How does an antibody hold a surface made largely of β-strands, where hydrophobic side chains lie among charged ones? It must cover the greasy parts while leaving the charges and backbone polar groups with either water or a partner. The target here is the FAD-binding FR-type domain of the electron transfer subunit of dihydroorotate dehydrogenase B (NAD(+)) from Bacillus anthracis.

Target sequence: MQKQNMIVVNQKEIAKNIYELVLQGTLVQQMNEPGQFVHIKVAEGIAPLLRRPISICNVDQEKNEFTMLYRAEGQGTKTLATRKQGEMVDVLGPLGHGFPV

Starting antibody Fv: VH: EVQLVESGGGLVQPGGSLRLSCAASGFGLIFVIINWVRQAPGKGLEWVGEITILGDDVTTHYAESVKGRFTISRDDSKNSLYLQMNSLKTEDTAVYYCARQALFPENYPGYDGNLGPWGQGTTVTVSS VL: DIVMTQTPLSLSVTPGQPASISCKSSQSLVTDSGKQFLNWVLQKPGQSPQRLIYEVSNRASGVPDRFSGSGSGTDFTLKISRVEAEDVGVYYCMQTTGNGTFGQGTKLEIK

Predicted starting complex, target first:
């Protein structure tokens, strides 16, 4: 588990208030199991309440990219949804084990 | 192949209950939107409700005509959804479909990049 | 709920001729991100519905390029440049910007 500022590759609204966010960085090499999650920093500062747990949807280790799907309903996730290509997102993880099979 | 199959339709009296099933194959119910849609005899399509699953984030929404009477749920062990219908009325008579709303293009496992599948439908008749 | 109004409710078209179906919403379908979740669905006789167009103008896989969607805000259009016999059925617009709602349907027949 580590903290890394990851690059926004792409973000789009794919259904009402549901966003697909693709992030790039070497942290992806530690992502091995579906259903792991990350803690995303959604506001300025250092307090733990400034992070939100978001599930990892897809992993592409060849590109160092992973995909998150999340609902932008709270103040923090609505701010996250404004991030554009080339901007940085503070990611802590990976955390947890895979989804039960 | 990506598939949805509805079952559980039948004849029921007004005020009765019935549970429909929507069995998924070729994809998991873990990042998905599934809609229930119905069609009364000789009528158009009517949205009944939806379940949205984003990992551990699960929400449901219902049409006003069924809110409080119908409940959508998931059974992960059977890779299936249910539509529990209570206090049925004659106007609930219809063919019921479940349909996947595509969230992703072709880069995810189990997603075919086509139309989200619609099932073949299951018929519910509410009659005294 | 967002009301979807289709016109016409019925079309009779000579094969090879164009067809156009209008769909109006009771309120704008534009989201904060500028997306519009307006879809077109076809139900052929005796079949389950199938998706034709998603997000206003994108054809679903396997849909012929004679089908096109356009529009913005509250006014949307499905066009068929040359109607073929296999195009018969009922066409619905549907939005998922709010709780889903369908238009009344437009029945397309061959003259």
């Amino acid at each position: 588990m580590q903290k890394q500022n990851m690059i926004v590759v792409n973000q789009k609204e794919i259904a009402k208030n549901i966003y697909e966010l693709v992030l790039q960085g070497t942290l992806v090499q530690q992502m091995n199991e579906p259903g792991q999650f990350v803690h995303i920093k959604v506001a300025e500062g250092i307090a733990p309440l400034l992070r939100r747990p978001i599930s990892i949807c897809n992993v592409d280790q060849e590109k160092n990219e992973f995909t998150m799907l999340y609902r932008a309903e709270g103040q923090g996730t609505k701010t996250l949804a404004t991030r554009k290509q080339g901007e940085m997102v503070d990611v802590l993880g990976p955390l947890g084990h895979g989804f039960p099979v | 192949e990506v598939q949805l199959v509805e079952s559980g339709g039948g004849l029921v009296q007004p005020g009765g209950s019935l549970r429909l099933s929507c069995a998924a194959s070729g994809f998991g119910l873990i990042f998905v939107i599934i809609n229930w849609v119905r069609q009364a005899p000789g009528k158009g399509l009517e949205w009944v409700g939806e379940i949205t699953i984003l990992g551990d984030d699960v929400t449901t929404h219902y049409a006003e005509s069924v809110k409080g009477r119908f409940t959508i749920s998931r059974d992960d062990s059977k890779n299936s959804l249910y539509l529990q219908m209570n206090s049925l009325k004659t106007e609930d008579t219809a063919v019921y479909y479940c349909a996947r709303q595509a969230l992703f293009p072709e880069n995810y496992p189990g997603y075919d990049g086509n139309l989200g599948p619609w099932g073949q439908g299951t018929t519910v008749t509410v009659s005294s | 709920d967002i009301v979807m109004t289709q016109t016409p409710l019925s079309l009779s078209v000579t094969p090879g001729q164009p067809a156009s179906i209008s769909c109006k919403s009771s309120q704008s379908l534009v989201t904060d991100s500028g997306k519009q979740f307006l879809n077109w669905v076809l139900q052929k006789p005796g079949q389950s519905p199938q998706r034709l167009i998603y997000e206003v103008s994108n054809r679903a896989s396997g849909v012929p390029d004679r089908f096109s969607g356009s529009g913005s805000g509250t006014d949307f259009t499905l066009k068929i440049s040359r109607v073929e016999a296999e195009d018969v059925g009922v066409y619905y617009c549907m939005q998922t910007t709010g709780n889903g709602t369908f238009g009344q349907g437009t029945k397309l027949e061959i003259k």

Residues are numbered sequentially along each chain, not by an antibody scheme. Binder residues are marked VH or VL, and unmarked residues belong to the target. Each trial is compared with the parent, the best design so far. Structures and outcomes alike are computed: every verdict rests on how a model rates a predicted interface, and none on an experiment.

## Trial 1: VL 96

Q: VL Thr96, in CDR-L3, only grazes Lys16. What does the much bulkier p.Thr96Trp do?

A: By the model, the chance of binding is about the same, and the parent stays. The tryptophan also just grazes Lys16. VL Thr97 now rests against that lysine, while VH Tyr108 leaves Asn58. The large ring apparently finds little to cover.

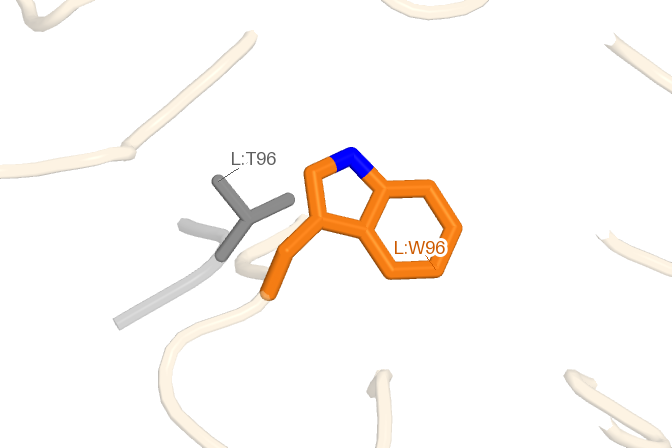
VL p.Thr96Trp, with the old side chain gray and the new one orange; target residues, blue in close-ups, are too distant to be drawn here. The close-ups each come from a single predicted structure, whose polar contacts are dashed; the text counts only contacts that most of the models share.

## Trial 2: VH 52 and 101

Q: VH Thr52 in CDR-H2 brushes Ile18 and Arg71, and VH Gln101 in CDR-H3 brushes Ala15. What follows from p.Thr52Met with p.Gln101Leu?

A: The model finds binding about as likely, so neither is kept. The methionine packs against Ile18, but the leucine makes no lasting contact. VH Asn107 gains a backbone hydrogen bond to Asn58, and VH Leu103 loses Ile14. Gains and losses may cancel.

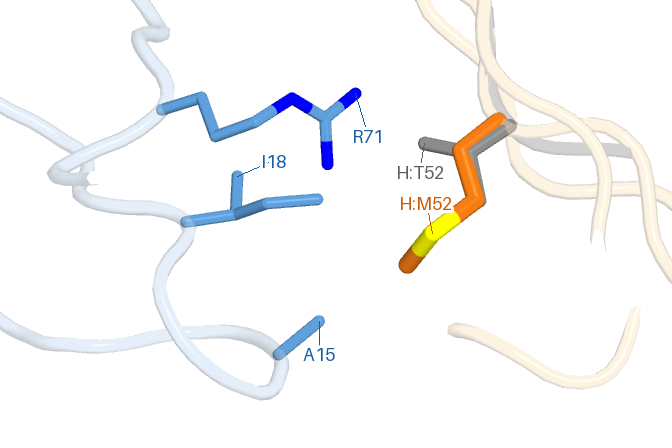
VH p.Thr52Met with target Ala15, Ile18 and Arg71.

## Trial 3: VH 105

Q: VH Pro105, in CDR-H3, has no consistent contact with the target. How does p.Pro105Asn fare?

A: This variant is more likely to bind, by the model, and becomes the parent. The asparagine only skims Cys57, which hardly explains the gain. Removing proline's backbone constraint may let the loop settle more comfortably.

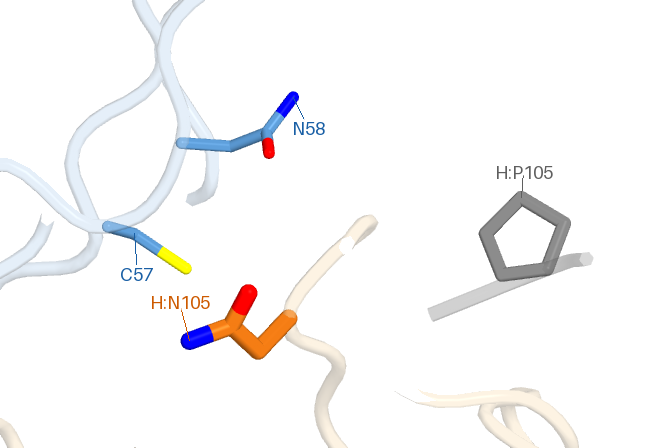
VH p.Pro105Asn with target Cys57 and Asn58, the old binder laid onto the new pose.

## Trial 4: VH 102 and 106

Q: In CDR-H3, VH Ala102 has no regular partner and VH Glu106 lightly touches Asn58. What comes of p.Ala102Ile with p.Glu106Lys?

A: Predicted binding is essentially unchanged, and the parent stands. The isoleucine just reaches Ile14 and Ala15, the lysine remains at the fringe of Asn58, and VH Phe104 gains packing against Ile18. Both substituted side chains may be too peripheral to matter much.

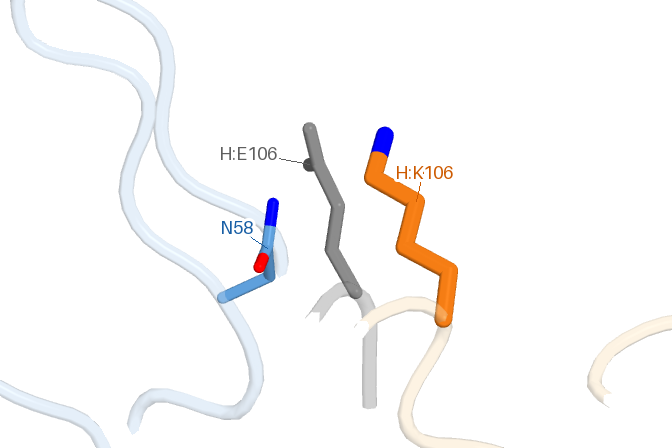
VH p.Glu106Lys with target Asn58.

## Trial 5: VL 37

Q: VL Phe37, in CDR-L1, lies across Glu13, Ile14, Ala15 and Lys16. What is the effect of p.Phe37Met?

A: The model makes this design less likely to bind, and it is dropped. Methionine keeps Glu13 and Ala15 but loses Ile14 and Lys16. A flat ring probably covers this stretch better than a narrow, flexible chain, although both are hydrophobic.

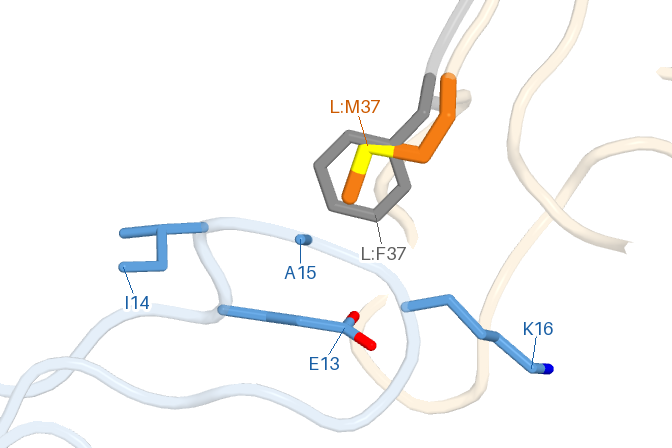
VL p.Phe37Met with target Glu13, Ile14, Ala15 and Lys16.

## Trial 6: VH 56 and 106

Q: VH Asp56, in CDR-H2, grazes Ser55 and Phe99, while VH Glu106 grazes Asn58. What happens with p.Asp56Ile and p.Glu106Lys together?

A: Binding becomes more likely, by the model, and both substitutions are carried forward. The isoleucine packs against Pro53 and makes a backbone hydrogen bond to Ser55. The lysine still only brushes Asn58, and VH Phe104 now meets Cys57. Isoleucine plausibly suits the nonpolar proline ring better than a carboxylate, which is costly to remove from water. That and the neutral result of trial 4 point toward VH 56, but neither substitution is tested alone.

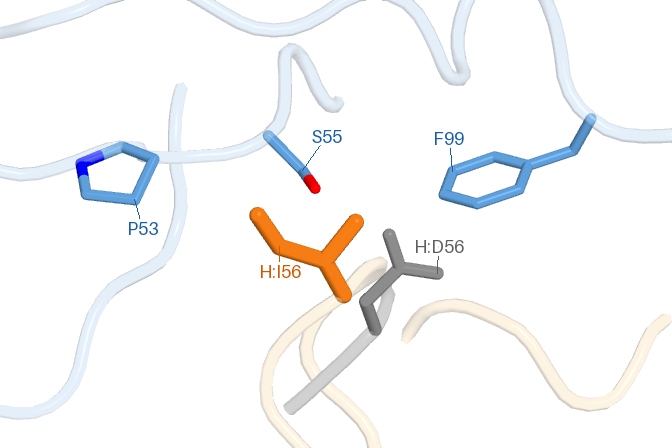
VH p.Asp56Ile with target Pro53, Ser55 and Phe99.

## Trial 7: VH 114 and VL 37

Q: VH Asn114, in CDR-H3, makes no persistent target contact, whereas VL Phe37 spans Glu13 to Lys16. How does VH p.Asn114Tyr with VL p.Phe37Leu compare?

A: It is less likely to bind than the parent, by the model, and is set aside. The tyrosine finds no stable partner, and the leucine holds only Lys16, although VL Lys35 now leans on Glu13. Loss of the ring is the likely cause, as in trial 5, but the tyrosine may contribute.

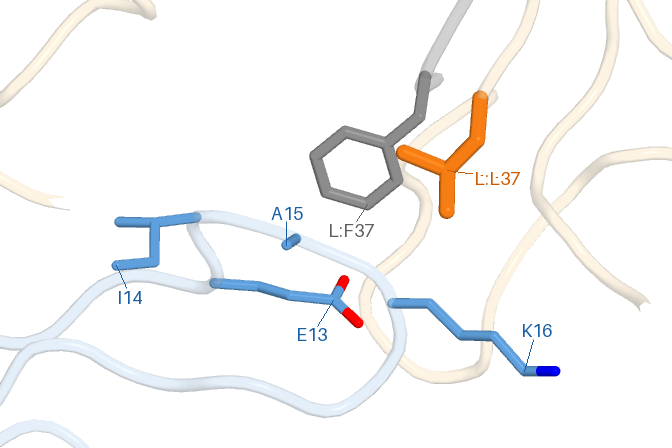
VL p.Phe37Leu with target Glu13, Ile14, Ala15 and Lys16.

## Trial 8: VH 31 and VL 35

Q: VH Phe31, in CDR-H1, sits against Ser55, Cys57, Leu69 and Phe99. VL Lys35, in CDR-L1, skims Glu13. What do VH p.Phe31Met and VL p.Lys35Arg do?

A: Together they make binding less likely in the model, so the parent remains. Methionine retains Cys57 and Leu69 but gives up Ser55 and Phe99. The arginine packs against Glu13 and hydrogen-bonds to its backbone. The lost aromatic coverage may outweigh that new bond.

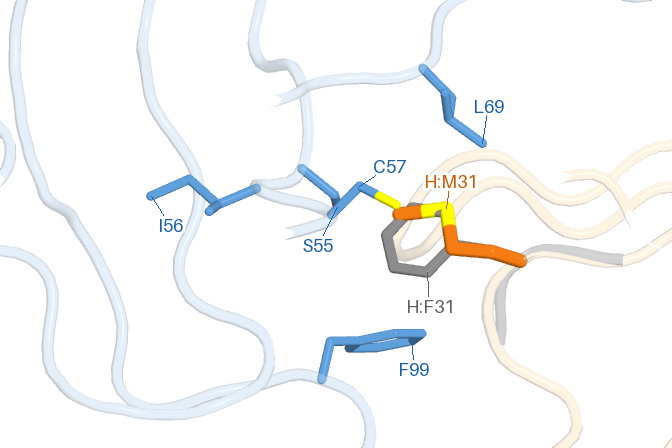
VH p.Phe31Met with target Ser55, Ile56, Cys57, Leu69 and Phe99.

## Trial 9: VH 54 and VL 97

Q: VH Leu54, in CDR-H2, nestles among Ile18, Leu69, Tyr70 and Arg71. VL Thr97, in CDR-L3, just reaches Lys16. What results from VH p.Leu54Ile with VL p.Thr97Asp?

A: The modelled likelihood of binding hardly moves, and neither is adopted. Isoleucine keeps the same neighbours. The aspartate packs against Lys16 and forms a salt bridge with it, and VL Lys35 gains a hydrogen bond to the Glu13 backbone. The hydrophobic patch seems to accept either branched side chain, while the polar additions bring no evident benefit.

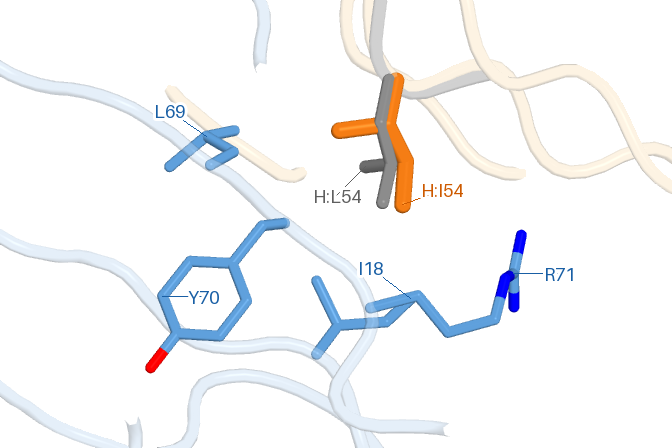
VH p.Leu54Ile with target Ile18, Leu69, Tyr70 and Arg71.

## Trial 10: VH 54

Q: VH Leu54 still contacts Ile18, Leu69, Tyr70 and Arg71. What about p.Leu54Asn, similar in shape but polar?

A: By the model, it is far less likely to bind, and it is discarded. Asparagine touches Leu69 and hydrogen-bonds to its backbone, but loses Ile18, Tyr70 and Arg71. VH Leu103 picks up Ile18. The hydrogen bond appears to be poor compensation for the lost nonpolar packing.

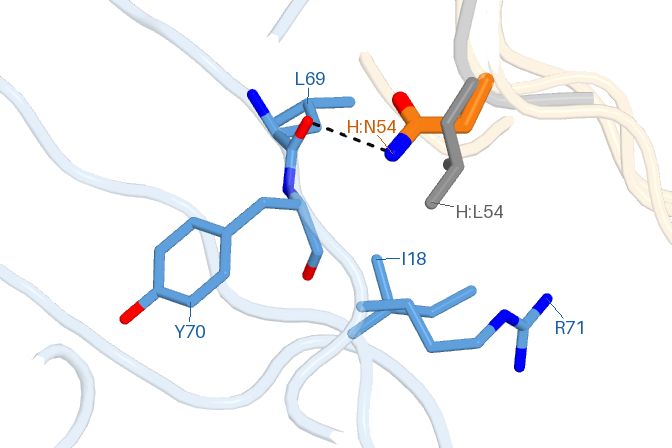
VH p.Leu54Asn with target Ile18, Leu69, Tyr70 and Arg71.

## Trial 11: VH 30 and 31

Q: In CDR-H1, VH Ile30 rests on Phe99, and VH Phe31 covers Ser55, Cys57, Leu69 and Phe99. What if p.Ile30Phe and p.Phe31Ile exchange them?

A: The exchange leaves the design less likely to bind, by the model, and is not kept. The new phenylalanine reaches Gly35 and Phe99, but the isoleucine holds only Cys57. Composition is unchanged, so the ring's placement seems to matter, consistent with trial 8.

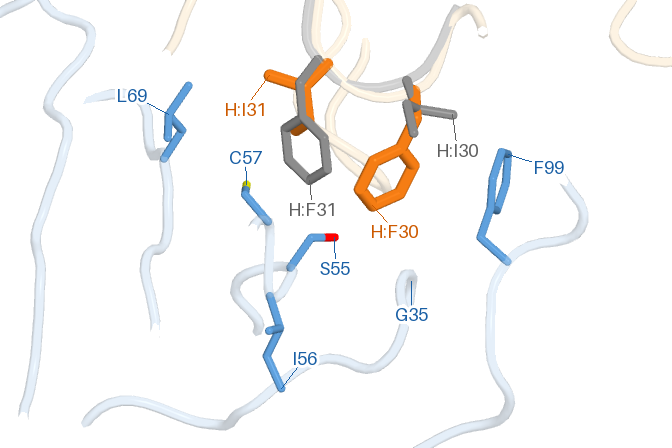
VH p.Ile30Phe and p.Phe31Ile with target Gly35, Ser55, Ile56, Cys57, Leu69 and Phe99.

## Trial 12: VL 97

Q: VL Thr97 has only glancing contact with Lys16. What does p.Thr97Glu do alone?

A: The model sees no real difference in the chance of binding, and threonine stays. Glutamate lies against Lys16 and forms a salt bridge, as aspartate does in trial 9. The attraction may only repay the cost of taking water away from the charges.

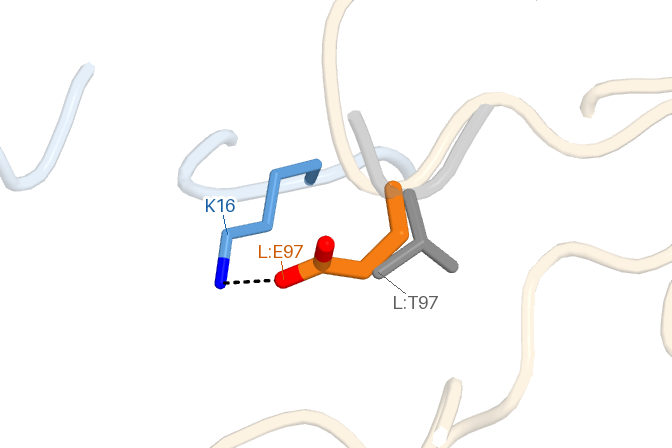
VL p.Thr97Glu with target Lys16.

## Trial 13: VH 54 and VL 33

Q: VH Leu54 packs among Ile18, Leu69, Tyr70 and Arg71. VL Ser33, in CDR-L1, touches Glu13 and hydrogen-bonds to it. How do VH p.Leu54His and VL p.Ser33Gly fare?

A: Binding is far less likely, according to the model, and both are dropped. Histidine keeps Tyr70 and Arg71 but loses Ile18 and Leu69. Glycine holds Glu13 only through a backbone hydrogen bond. Elsewhere, VH Leu103 meets Ile18 and VL Lys35 meets Glu13. Trial 10 suggests that polarity at VH 54 is costly, though losing the serine may add to the damage.

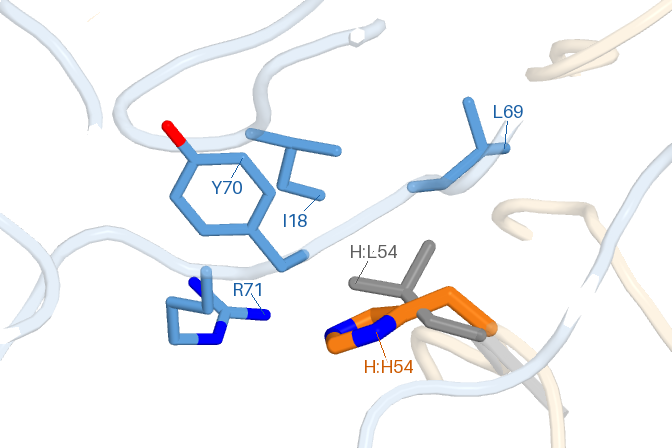
VH p.Leu54His with target Ile18, Leu69, Tyr70 and Arg71.

## Trial 14: VH 101 and VL 96

Q: VH Gln101 grazes Ala15, and VL Thr96 grazes Lys16. What follows from VH p.Gln101Leu with VL p.Thr96Ala?

A: The variant is about as likely to bind, by the model, so the parent is retained. Leucine has no lasting contact, and alanine still skims Lys16. VH Phe104 trades Cys57 for Ile14, and VL Thr97 settles against Lys16. As in trials 1 and 2, these positions appear tolerant.

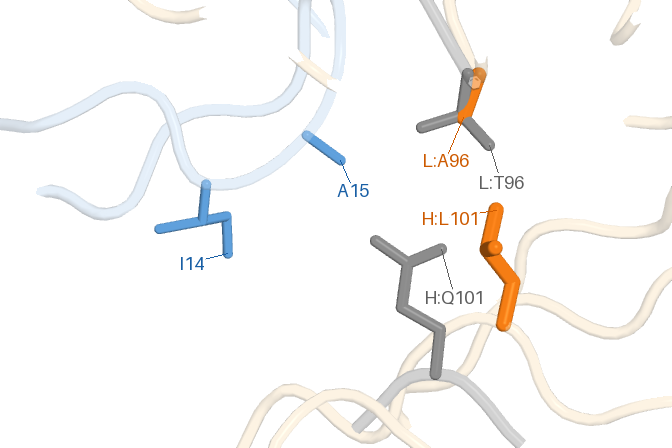
VL p.Thr96Ala and VH p.Gln101Leu with target Ile14 and Ala15.

## Trial 15: VH 30

Q: VH Ile30 lies against Phe99. What is the effect of p.Ile30Asn?

A: The model rates this design more likely to bind, and it becomes the parent. Asparagine makes no sustained target contact, and VH Leu54 no longer packs against Arg71. These contacts do not explain the gain. A polar side chain may simply sit more easily at a position open to water.

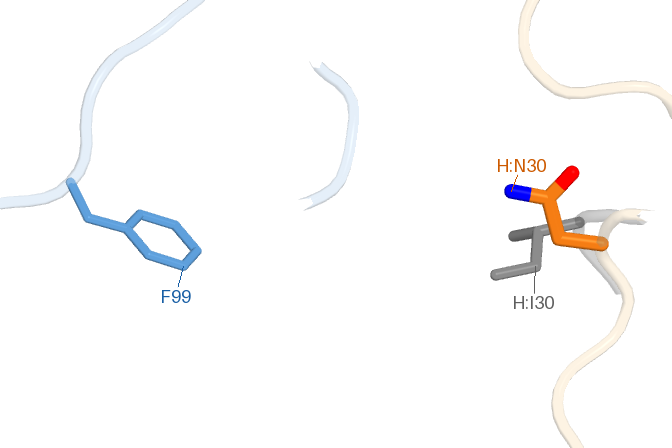
VH p.Ile30Asn with target Phe99.

## What this target wants

The best design comes from trial 15 and carries VH p.Ile30Asn, p.Asp56Ile, p.Pro105Asn and p.Glu106Lys, with VL unchanged. By the model, it is far more likely to bind than the start, and its interface is predicted with confidence.

Final sequence: VH: EVQLVESGGGLVQPGGSLRLSCAASGFGLNFVIINWVRQAPGKGLEWVGEITILGIDVTTHYAESVKGRFTISRDDSKNSLYLQMNSLKTEDTAVYYCARQALFNKNYPGYDGNLGPWGQGTTVTVSS VL: DIVMTQTPLSLSVTPGQPASISCKSSQSLVTDSGKQFLNWVLQKPGQSPQRLIYEVSNRASGVPDRFSGSGSGTDFTLKISRVEAEDVGVYYCMQTTGNGTFGQGTKLEIK

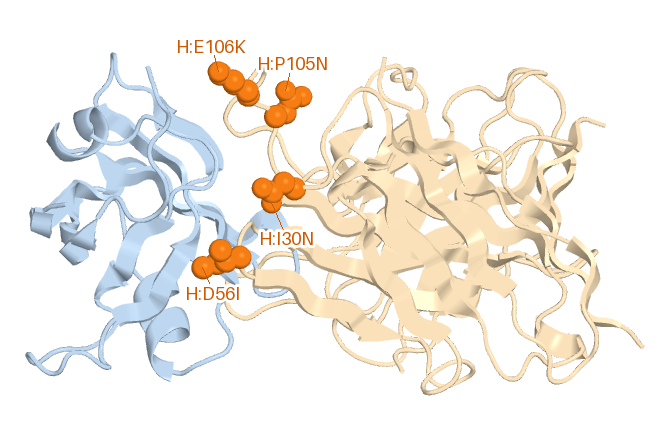
The final complex, with the target pale blue, the binder pale orange and the side chains that differ from the start as orange spheres.

The predictions favor a branched hydrophobic side chain at VH 54, against Ile18, Leu69 and Tyr70. They favor phenylalanine at VL 37, across Glu13 to Lys16. On the evidence of paired substitutions, they also favor phenylalanine at VH 31, over Ser55, Cys57 and Leu69, and isoleucine at VH 56, beside Pro53. Asparagine is preferred to the starting residues at VH 30 and 105, despite making little contact.

Other contacts complete the modelled interface but are not tested individually. VH Asp57 forms a salt bridge with Arg71, and VH Thr59 hydrogen-bonds to it. VL Thr31 and VL Ser33 hydrogen-bond to Glu13. VH Leu103 covers Ile14, and VH Phe104 lies on Cys57, Asn58 and Thr67.

The predictions argue most strongly against polar residues at VH 54, and also against replacing the rings at VH 31 and VL 37 with nonaromatic side chains. Extra bulk at VL 96 or a salt bridge from VL 97 to Lys16 brings no predicted gain, so a new contact does not by itself make a better design.